# Where a nanobody meets a bacterial DNA-binding protein

The surface under this nanobody was a patch of helices and loops. Aromatic and other hydrophobic side chains filled much of it, alongside a glutamate, an arginine and a stretch of exposed backbone near the N-terminus. It belonged to our target, a DNA-binding protein from Pseudomonadota, or possibly one domain of that protein.

The target sequence: MDTEGFDPQKLHGAPPLMPWPKFAEWIGMGDEPIVVRTWLDRGYLPSQKVGKRTMVNVALLHQQLLEQEWTL

The starting nanobody: EVKLVESGGGLVQPGGSLRLSCAASGFTISIFPMGWYRQTPGKQRDLVADIDSDGSIVYGDSVKGRFTISRDNTKNTVYLQMNSLKPEDTAVYYCAAFRLSRRLYFYWGQGTQVTVSS

Folding the sequences together gives this model.
Amino acid sequence: MDTEGFDPQKLHGAPPLMPWPKFAEWIGMGDEPIVVRTWLDRGYLPSQKVGKRTMVNVALLHQQLLEQEWTL
Amino acid sequence: EVKLVESGGGLVQPGGSLRLSCAASGFTISIFPMGWYRQTPGKQRDLVADIDSDGSIVYGDSVKGRFTISRDNTKNTVYLQMNSLKPEDTAVYYCAAFRLSRRLYFYWGQGTQVTVSS
Repeated sequence: MDTEGFDPQKLHGAPPLMPWPKFAEWIGMGDEPIVVRTWLDRGYLPSQKVGKRTMVNVALLHQQLLEQEWTL
Repeated sequence: EVKLVESGGGLVQPGGSLRLSCAASGFTISIFPMGWYRQTPGKQRDLVADIDSDGSIVYGDSVKGRFTISRDNTKNTVYLQMNSLKPEDTAVYYCAAFRLSRRLYFYWGQGTQVTVSS
């Protein structure tokens, strides 16, 4: 059973755009590329194309992960 | 403690059917994208089906038209109805949950074996 979420502080120092396979390795999912690709294809992670490469928008991800949820 | 517990696997003949269940505890699935993945020895996990919190669904190409994913938020459970099973469907099937919120969360079950053989 895997119960630990990814801490957004681990994104500190990461490049603002990251090729999705490197992102998978960065978050500890390097051995599960189909899963990470599915998240990207489903729009669950911010991404953009740079040439033929799908890049995770780490800068936007970091911003989204740090937003306050005061409005609950 | 977060848990995903798969059940319903077993041995079935080609052409048969099985229904897998994934019971979640420690969180409410209503706001989580949920999915099923499968894995054969020595290979990476492959997508079977994914259902978003809004009910939108995608399937892996090899299972389209034969498998149906569904969610029941009142039972905190996700299902996979598998019809017209083939030997190539033999695998361990894993339930997964993912959410991007204040943290990136992902959870796996321990898997349930499905074996399709005559």

Every structure and binding outcome here was predicted by computer, and none was measured. Residues are numbered sequentially along each chain, without an antibody numbering scheme. In each step, a script made changes to the current lead, meaning the best design up to that point.

## CDR2 and CDR3 around the target's W39, R42 and Y44

We began with I51W/Y107M in the nanobody, and the predicted effect was strongly negative. I51 in CDR2 had only grazed the target's R42 and Y44, while Y107 in CDR3 had rested against the target's T3. The variant could not be placed reliably, so there were no new contacts to read. Position 51 usually faces into the nanobody fold, where tryptophan may have been too large.

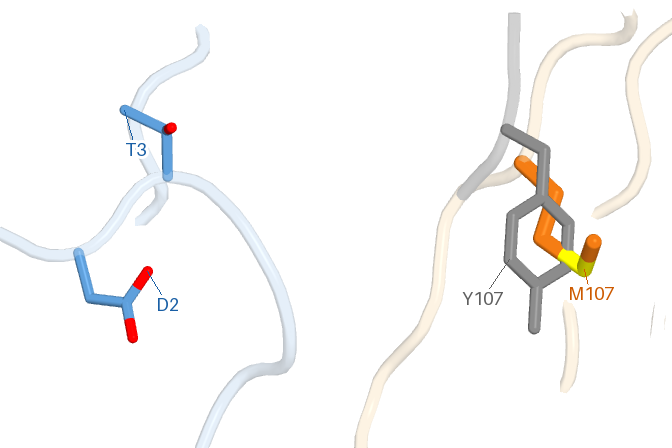
Y107M is shown near the target's D2 and T3, with the old side chain gray, the new one orange and target residues blue. Throughout, dashed lines are the polar contacts of just the one model drawn; only those that persist from model to model count as bonds in the text.

D52F/R102N/L104H also had a strongly negative predicted effect. D52 had lain against the target's Y44, and R102 against its Q68 and E69. L104 had touched the target's W39 and shared a backbone hydrogen bond with its F6. No dependable pose remained. A polar histidine may have suited that hydrophobic spot poorly, but any of the changes could have been responsible.

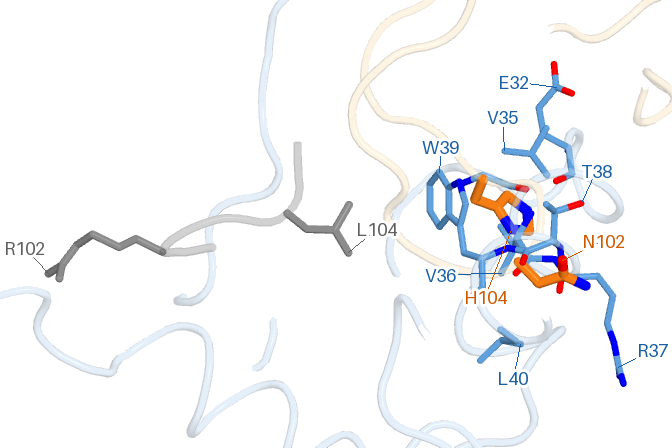
L104H and R102N are overlaid on the earlier pose, with target residues including M29, V35 and W39.

For D52W/Y107Q, the predicted effect was heavily negative. These changes replaced side chains that had met the target's Y44 and T3, respectively, and no clear complex emerged. Perhaps the space beside that tyrosine, adequate for a short aspartate, could not hold an indole ring.

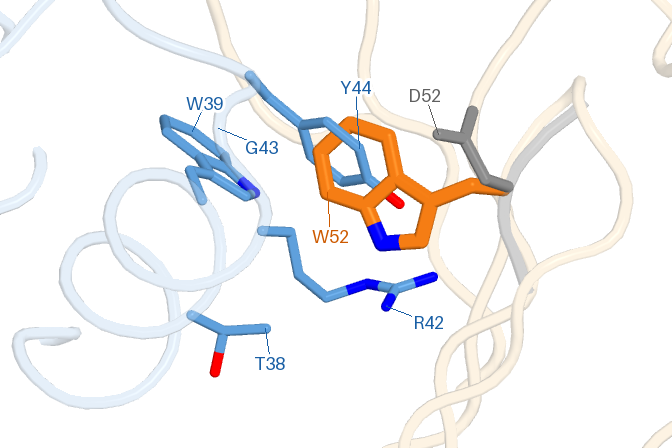
D52W is laid onto the earlier pose beside the target's W39, R42 and Y44.

Next came D50K/D52I, with a large negative predicted effect. D50 in CDR2 had formed a salt bridge with the target's R42 and a hydrogen bond with its Y44, the ring that D52 also touched. The variant had no trustworthy pose, but charge offered a likely explanation: both carboxylates were gone, and a lysine would have faced a positive arginine.

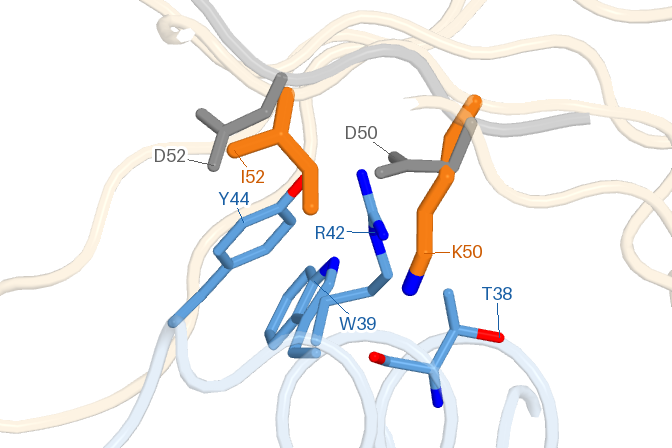
D50K and D52I appear on the earlier pose with the target's T38, W39, R42 and Y44.

F106Q alone was enough for a strongly negative predicted effect. This CDR3 phenylalanine had nestled against the target's M29 and W39, and with glutamine the nanobody found no convincing placement. Methionine and tryptophan make good partners for an aromatic ring, and a polar amide probably could not replace that packing.

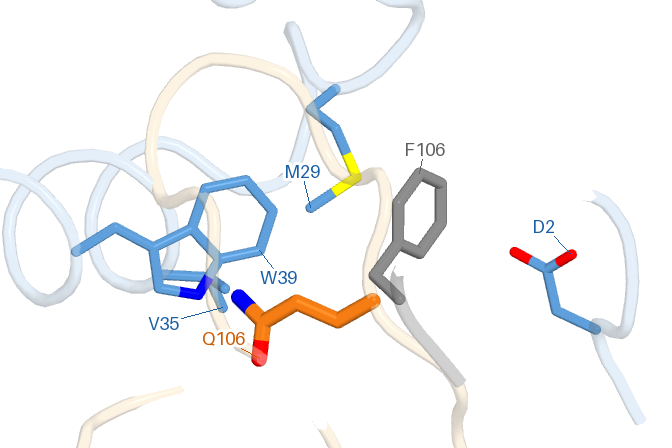
F106Q is superimposed on the earlier pose among the target's M29, V35 and W39.

The predicted effect of S56Y/R103T/Y107A was sharply negative. S56 in CDR2 had hydrogen-bonded to the target's R42. In CDR3, R103 had bonded to the backbone of the target's G5, and Y107 had covered its T3. With separate regions altered and no reliable pose, the cause stayed unresolved.

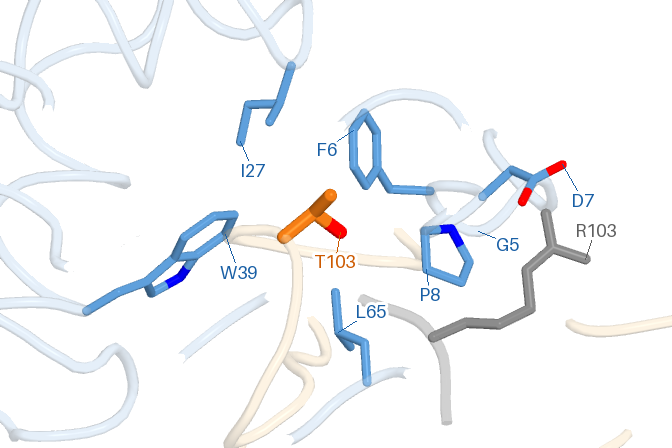
R103T is drawn on the earlier pose with target residues including G5, F6 and D7.

V58Q/F98V followed, and its predicted effect was strongly negative. V58 in CDR2 had leaned on the target's R42, while F98 in CDR3 had reached its W39, Y44 and L45. The variant's position was uncertain. Valine is hydrophobic too, but it was plausibly too short to span that cluster. The starting design was still the current lead.

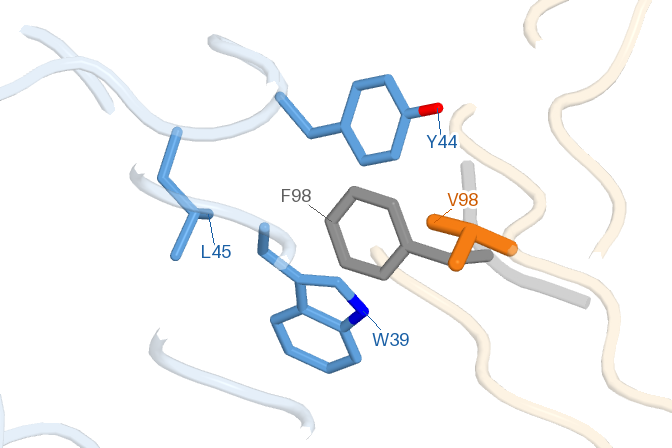
F98V is shown with the target's W39, Y44 and L45.

## CDR3 along the target's N-terminal loop

With L104I, the predicted effect was positive, and the variant became the current lead. Isoleucine kept the backbone hydrogen bond to the target's F6, but traded leucine's contact with W39 for packing against the target's M1 and F6. Next door, the nanobody's R103 gained contact with the target's F6 and a salt bridge to its D7, although D50 stopped packing against the target's R42. Branching close to the backbone favors an extended chain, which may have helped CDR3 lie alongside this loop.

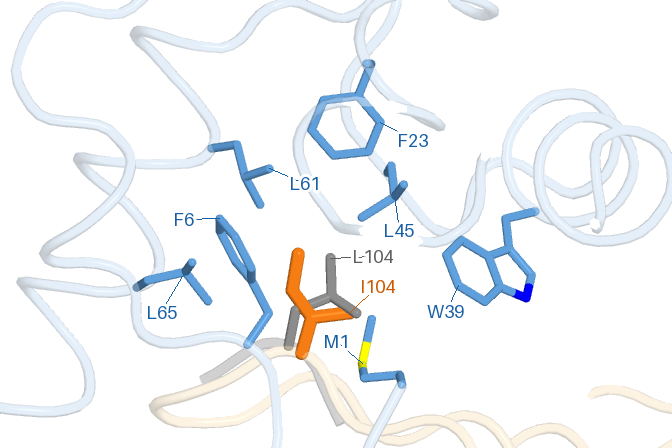
L104I is shown among target residues including M1, F6, W39 and L65.

## The CDR2 rim beside the target's R42

S53I/V58A had a negative predicted effect and was dropped. Position 53 in CDR2 made no lasting target contact with either side chain, and alanine at 58 still touched the target's R42. D50 regained its packing against that arginine, while R103 lost a hydrogen bond to the backbone of the target's E4. These shifts did not clearly explain the result.

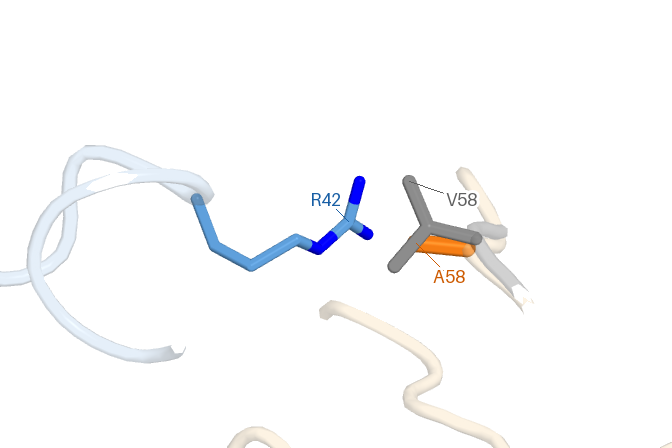
V58A is shown beside the target's R42.

I31N/D54G/V58A produced a positive predicted effect, and all three changes passed into the current lead. Neither position 31 in CDR1 nor position 54 in CDR2 consistently touched the target, before or after. A58 stayed against the target's R42, and S56 lost a hydrogen bond to that arginine while keeping its backbone bond. The contacts did not account for the gain. Since V58A had now accompanied opposite outcomes, the difference presumably lay in its companions, perhaps through glycine easing the CDR2 turn.

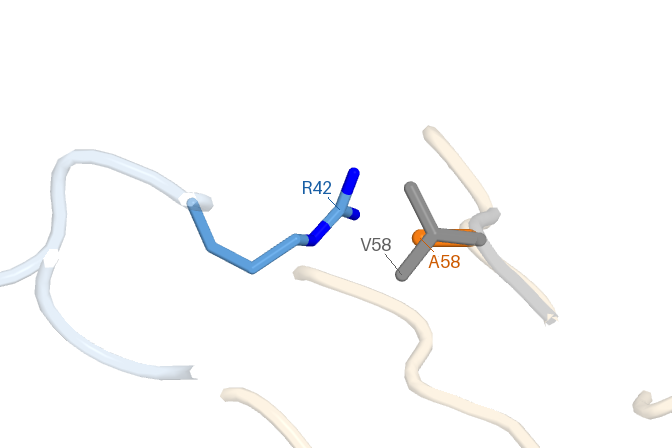
The V58A change from this step is drawn with the target's R42.

## The aromatic patch and the target's C-terminal end

For P33A/R99G the predicted effect was positive, and the current lead took both changes. Alanine in CDR1 preserved proline's contact with the target's Y44. R99 in CDR3 had lacked a steady partner, whereas glycine brushed the target's W70 and L72. Around them, the nanobody's N31 and F32 settled against the target's W70, and its V2 met the target's T3. In exchange, F98, L100 and R102 lost contact with the target's L45, L61 and E69, respectively. Removing the long arginine may have made room for the target's tail, though neither change was tested alone.

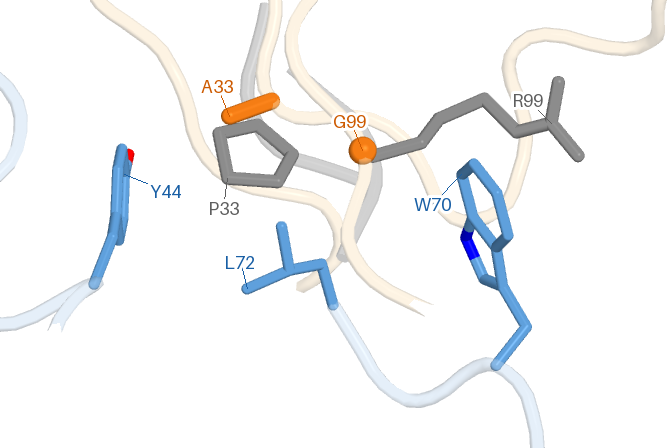
P33A and R99G are shown with the target's Y44, W70 and L72.

The predicted effect of G99S/S101E/Y107G came out negative. S99 lost glycine's light touch on the tail, and position 101 traded packing against the target's W70 for a backbone hydrogen bond to its Q68. N31 and F32 also parted from that tryptophan, and S53 lost a hydrogen bond to the backbone of the target's L72. G107 gave up tyrosine's packing and hydrogen bond at the target's T3. New contacts from the nanobody's V2, F27 and F32 to the target's M1 apparently did not compensate.

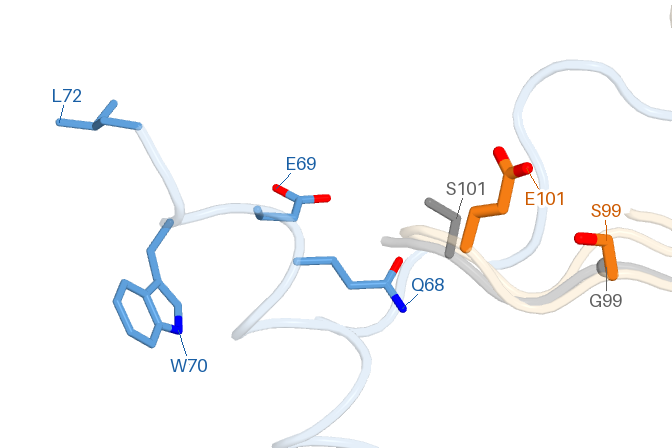
S101E and G99S appear with the target's Q68, E69, W70 and L72.

F98V/Y105V brought a large negative predicted effect. F98 had been lying against the target's W39, Y44 and L72, and Y105 against its E4 and G5. Without those rings, no credible pose was found. Both variants carrying F98V had now fared very poorly, which suggested a need for a large side chain there, although each included another change.

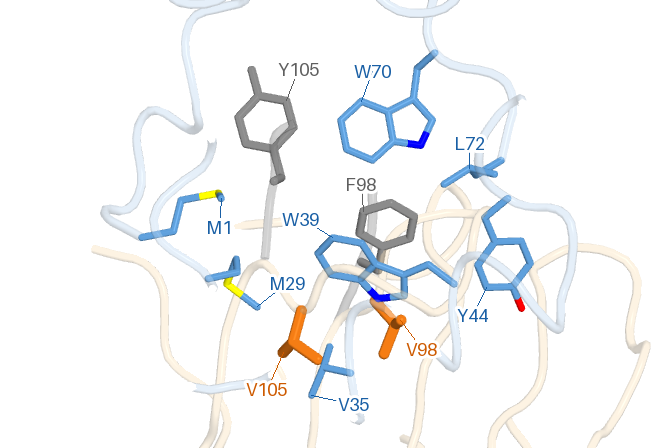
Y105V and F98V are overlaid on the earlier pose, with target residues including M1, W39, Y44 and L72.

In CDR1, N31F/A33Y had a strongly negative predicted effect. N31 had rested on the target's W70, but phenylalanine only skimmed its T71. Y33 still met the target's Y44, yet D50 no longer packed against that ring, and F32 and S53 lost their holds on the target's W70 and L72. The added bulk may have crowded the site and displaced the tail.

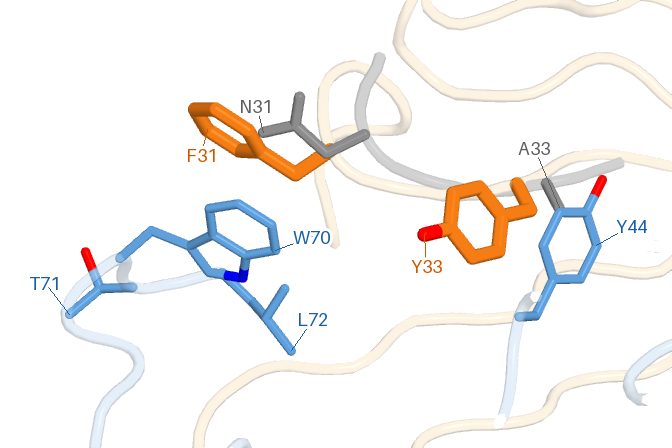
N31F and A33Y are shown with the target's Y44, W70, T71 and L72.

## Charged and hydrophobic contacts on the target's helices

D50L/R102N was strongly negative in its predicted effect. D50 had touched the target's T38, formed a salt bridge with its R42 and hydrogen-bonded to its Y44, whereas R102 had only glancing contact with the target's P8, L65 and Q68. The variant could not be positioned with any certainty. Leucine resembles aspartate in shape but can make neither polar interaction, so I suspected the missing carboxylate.

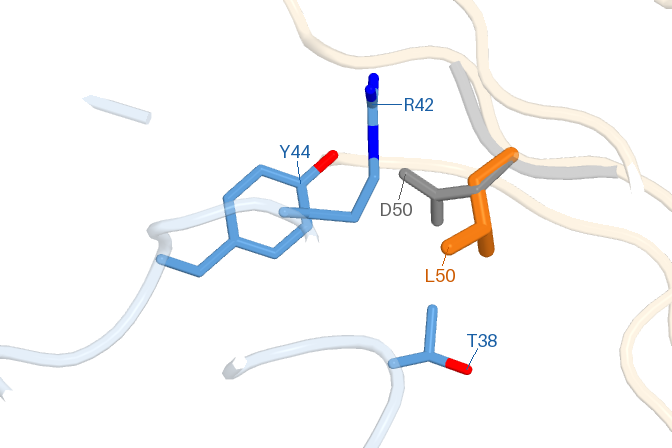
D50L is laid onto the earlier pose beside the target's T38, R42 and Y44.

The predicted effect of I57E/R102M was roughly neutral, and the current lead stayed. Position 57 in CDR2 grazed the target's R42 with either side chain. M102 kept faint contact with the target's P8 and L65, though not its Q68. Both positions seemed peripheral in this design, and simply placing an acid near the target's arginine brought no salt bridge.

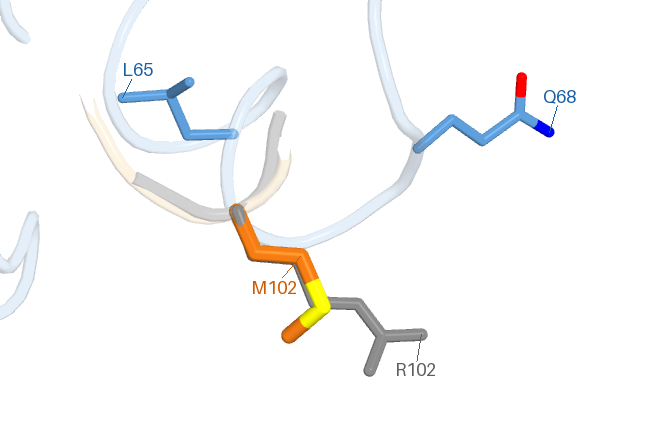
R102M is shown with the target's L65 and Q68.

G99L/I104M/F106L gave a negative predicted effect and was not kept. M104 retained the backbone hydrogen bond to the target's F6 but lost isoleucine's packing against its M1, F6 and L65. L106 still met the target's M29 and W39 but no longer its V35. L99 had no steady partner, and N31, F32 and S53 released the target's tail, as they had in the variant with serine at 99. R45 and L100 gained packing against the target's E32 and L61, evidently too little to compensate. Shape seemed to matter as well as hydrophobicity.

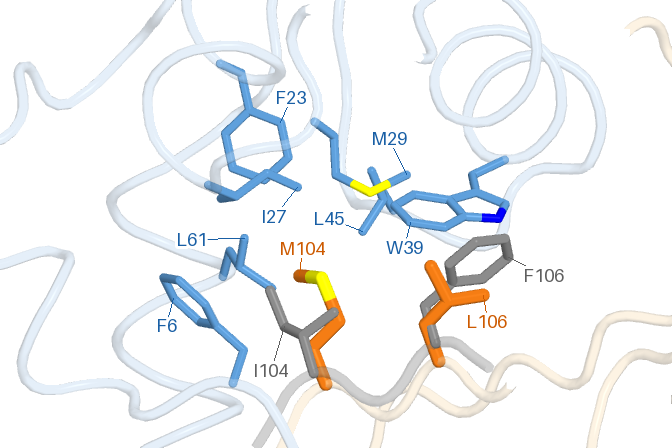
I104M and F106L appear among target residues including F6, M29, W39 and L61.

## The whole interface

The best design carried I31N/P33A/D54G/V58A/R99G/L104I. Relative to the start, the predicted effect was strongly positive, although the modelled interface was only moderately certain.

Its sequence: EVKLVESGGGLVQPGGSLRLSCAASGFTISNFAMGWYRQTPGKQRDLVADIDSGGSIAYGDSVKGRFTISRDNTKNTVYLQMNSLKPEDTAVYYCAAFGLSRRIYFYWGQGTQVTVSS

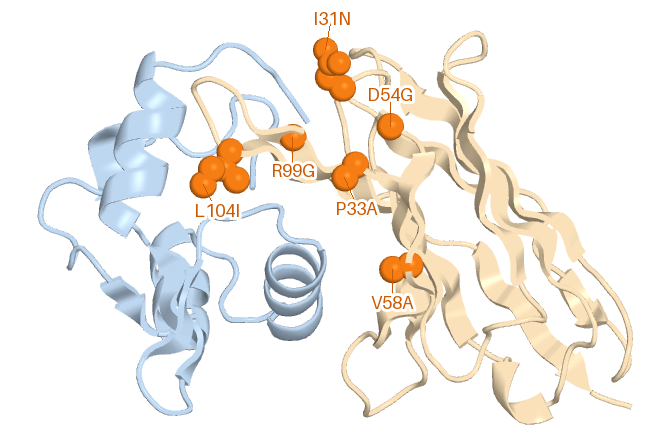
The whole final complex is shown with the target pale blue, the nanobody pale orange and side chains that differ from the start as orange spheres.

So what did this target want from a binder? The predictions favored aromatic rings at nanobody positions 98 and 106, around the target's W39, and an aspartate at 50 to pair with its R42 and Y44. They favored isoleucine at 104, bonded backbone to backbone with the target's F6, next to an arginine at 103 that reached its D7. Tyrosines at 105 and 107 lined the same target loop, while framework residues Y37, R45, L47 and W108 covered the target's E32, V35 and T38. Only the preferences at 104 and 106 were tested by single changes.

The predictions also favored small residues, glycine at 99 and alanine at 33, apparently leaving room for the target's W70 and L72. They argued against bulk at nanobody positions 33, 52 and 99, a positive or nonpolar residue at 50, and short or polar replacements for the rings at 98 and 106.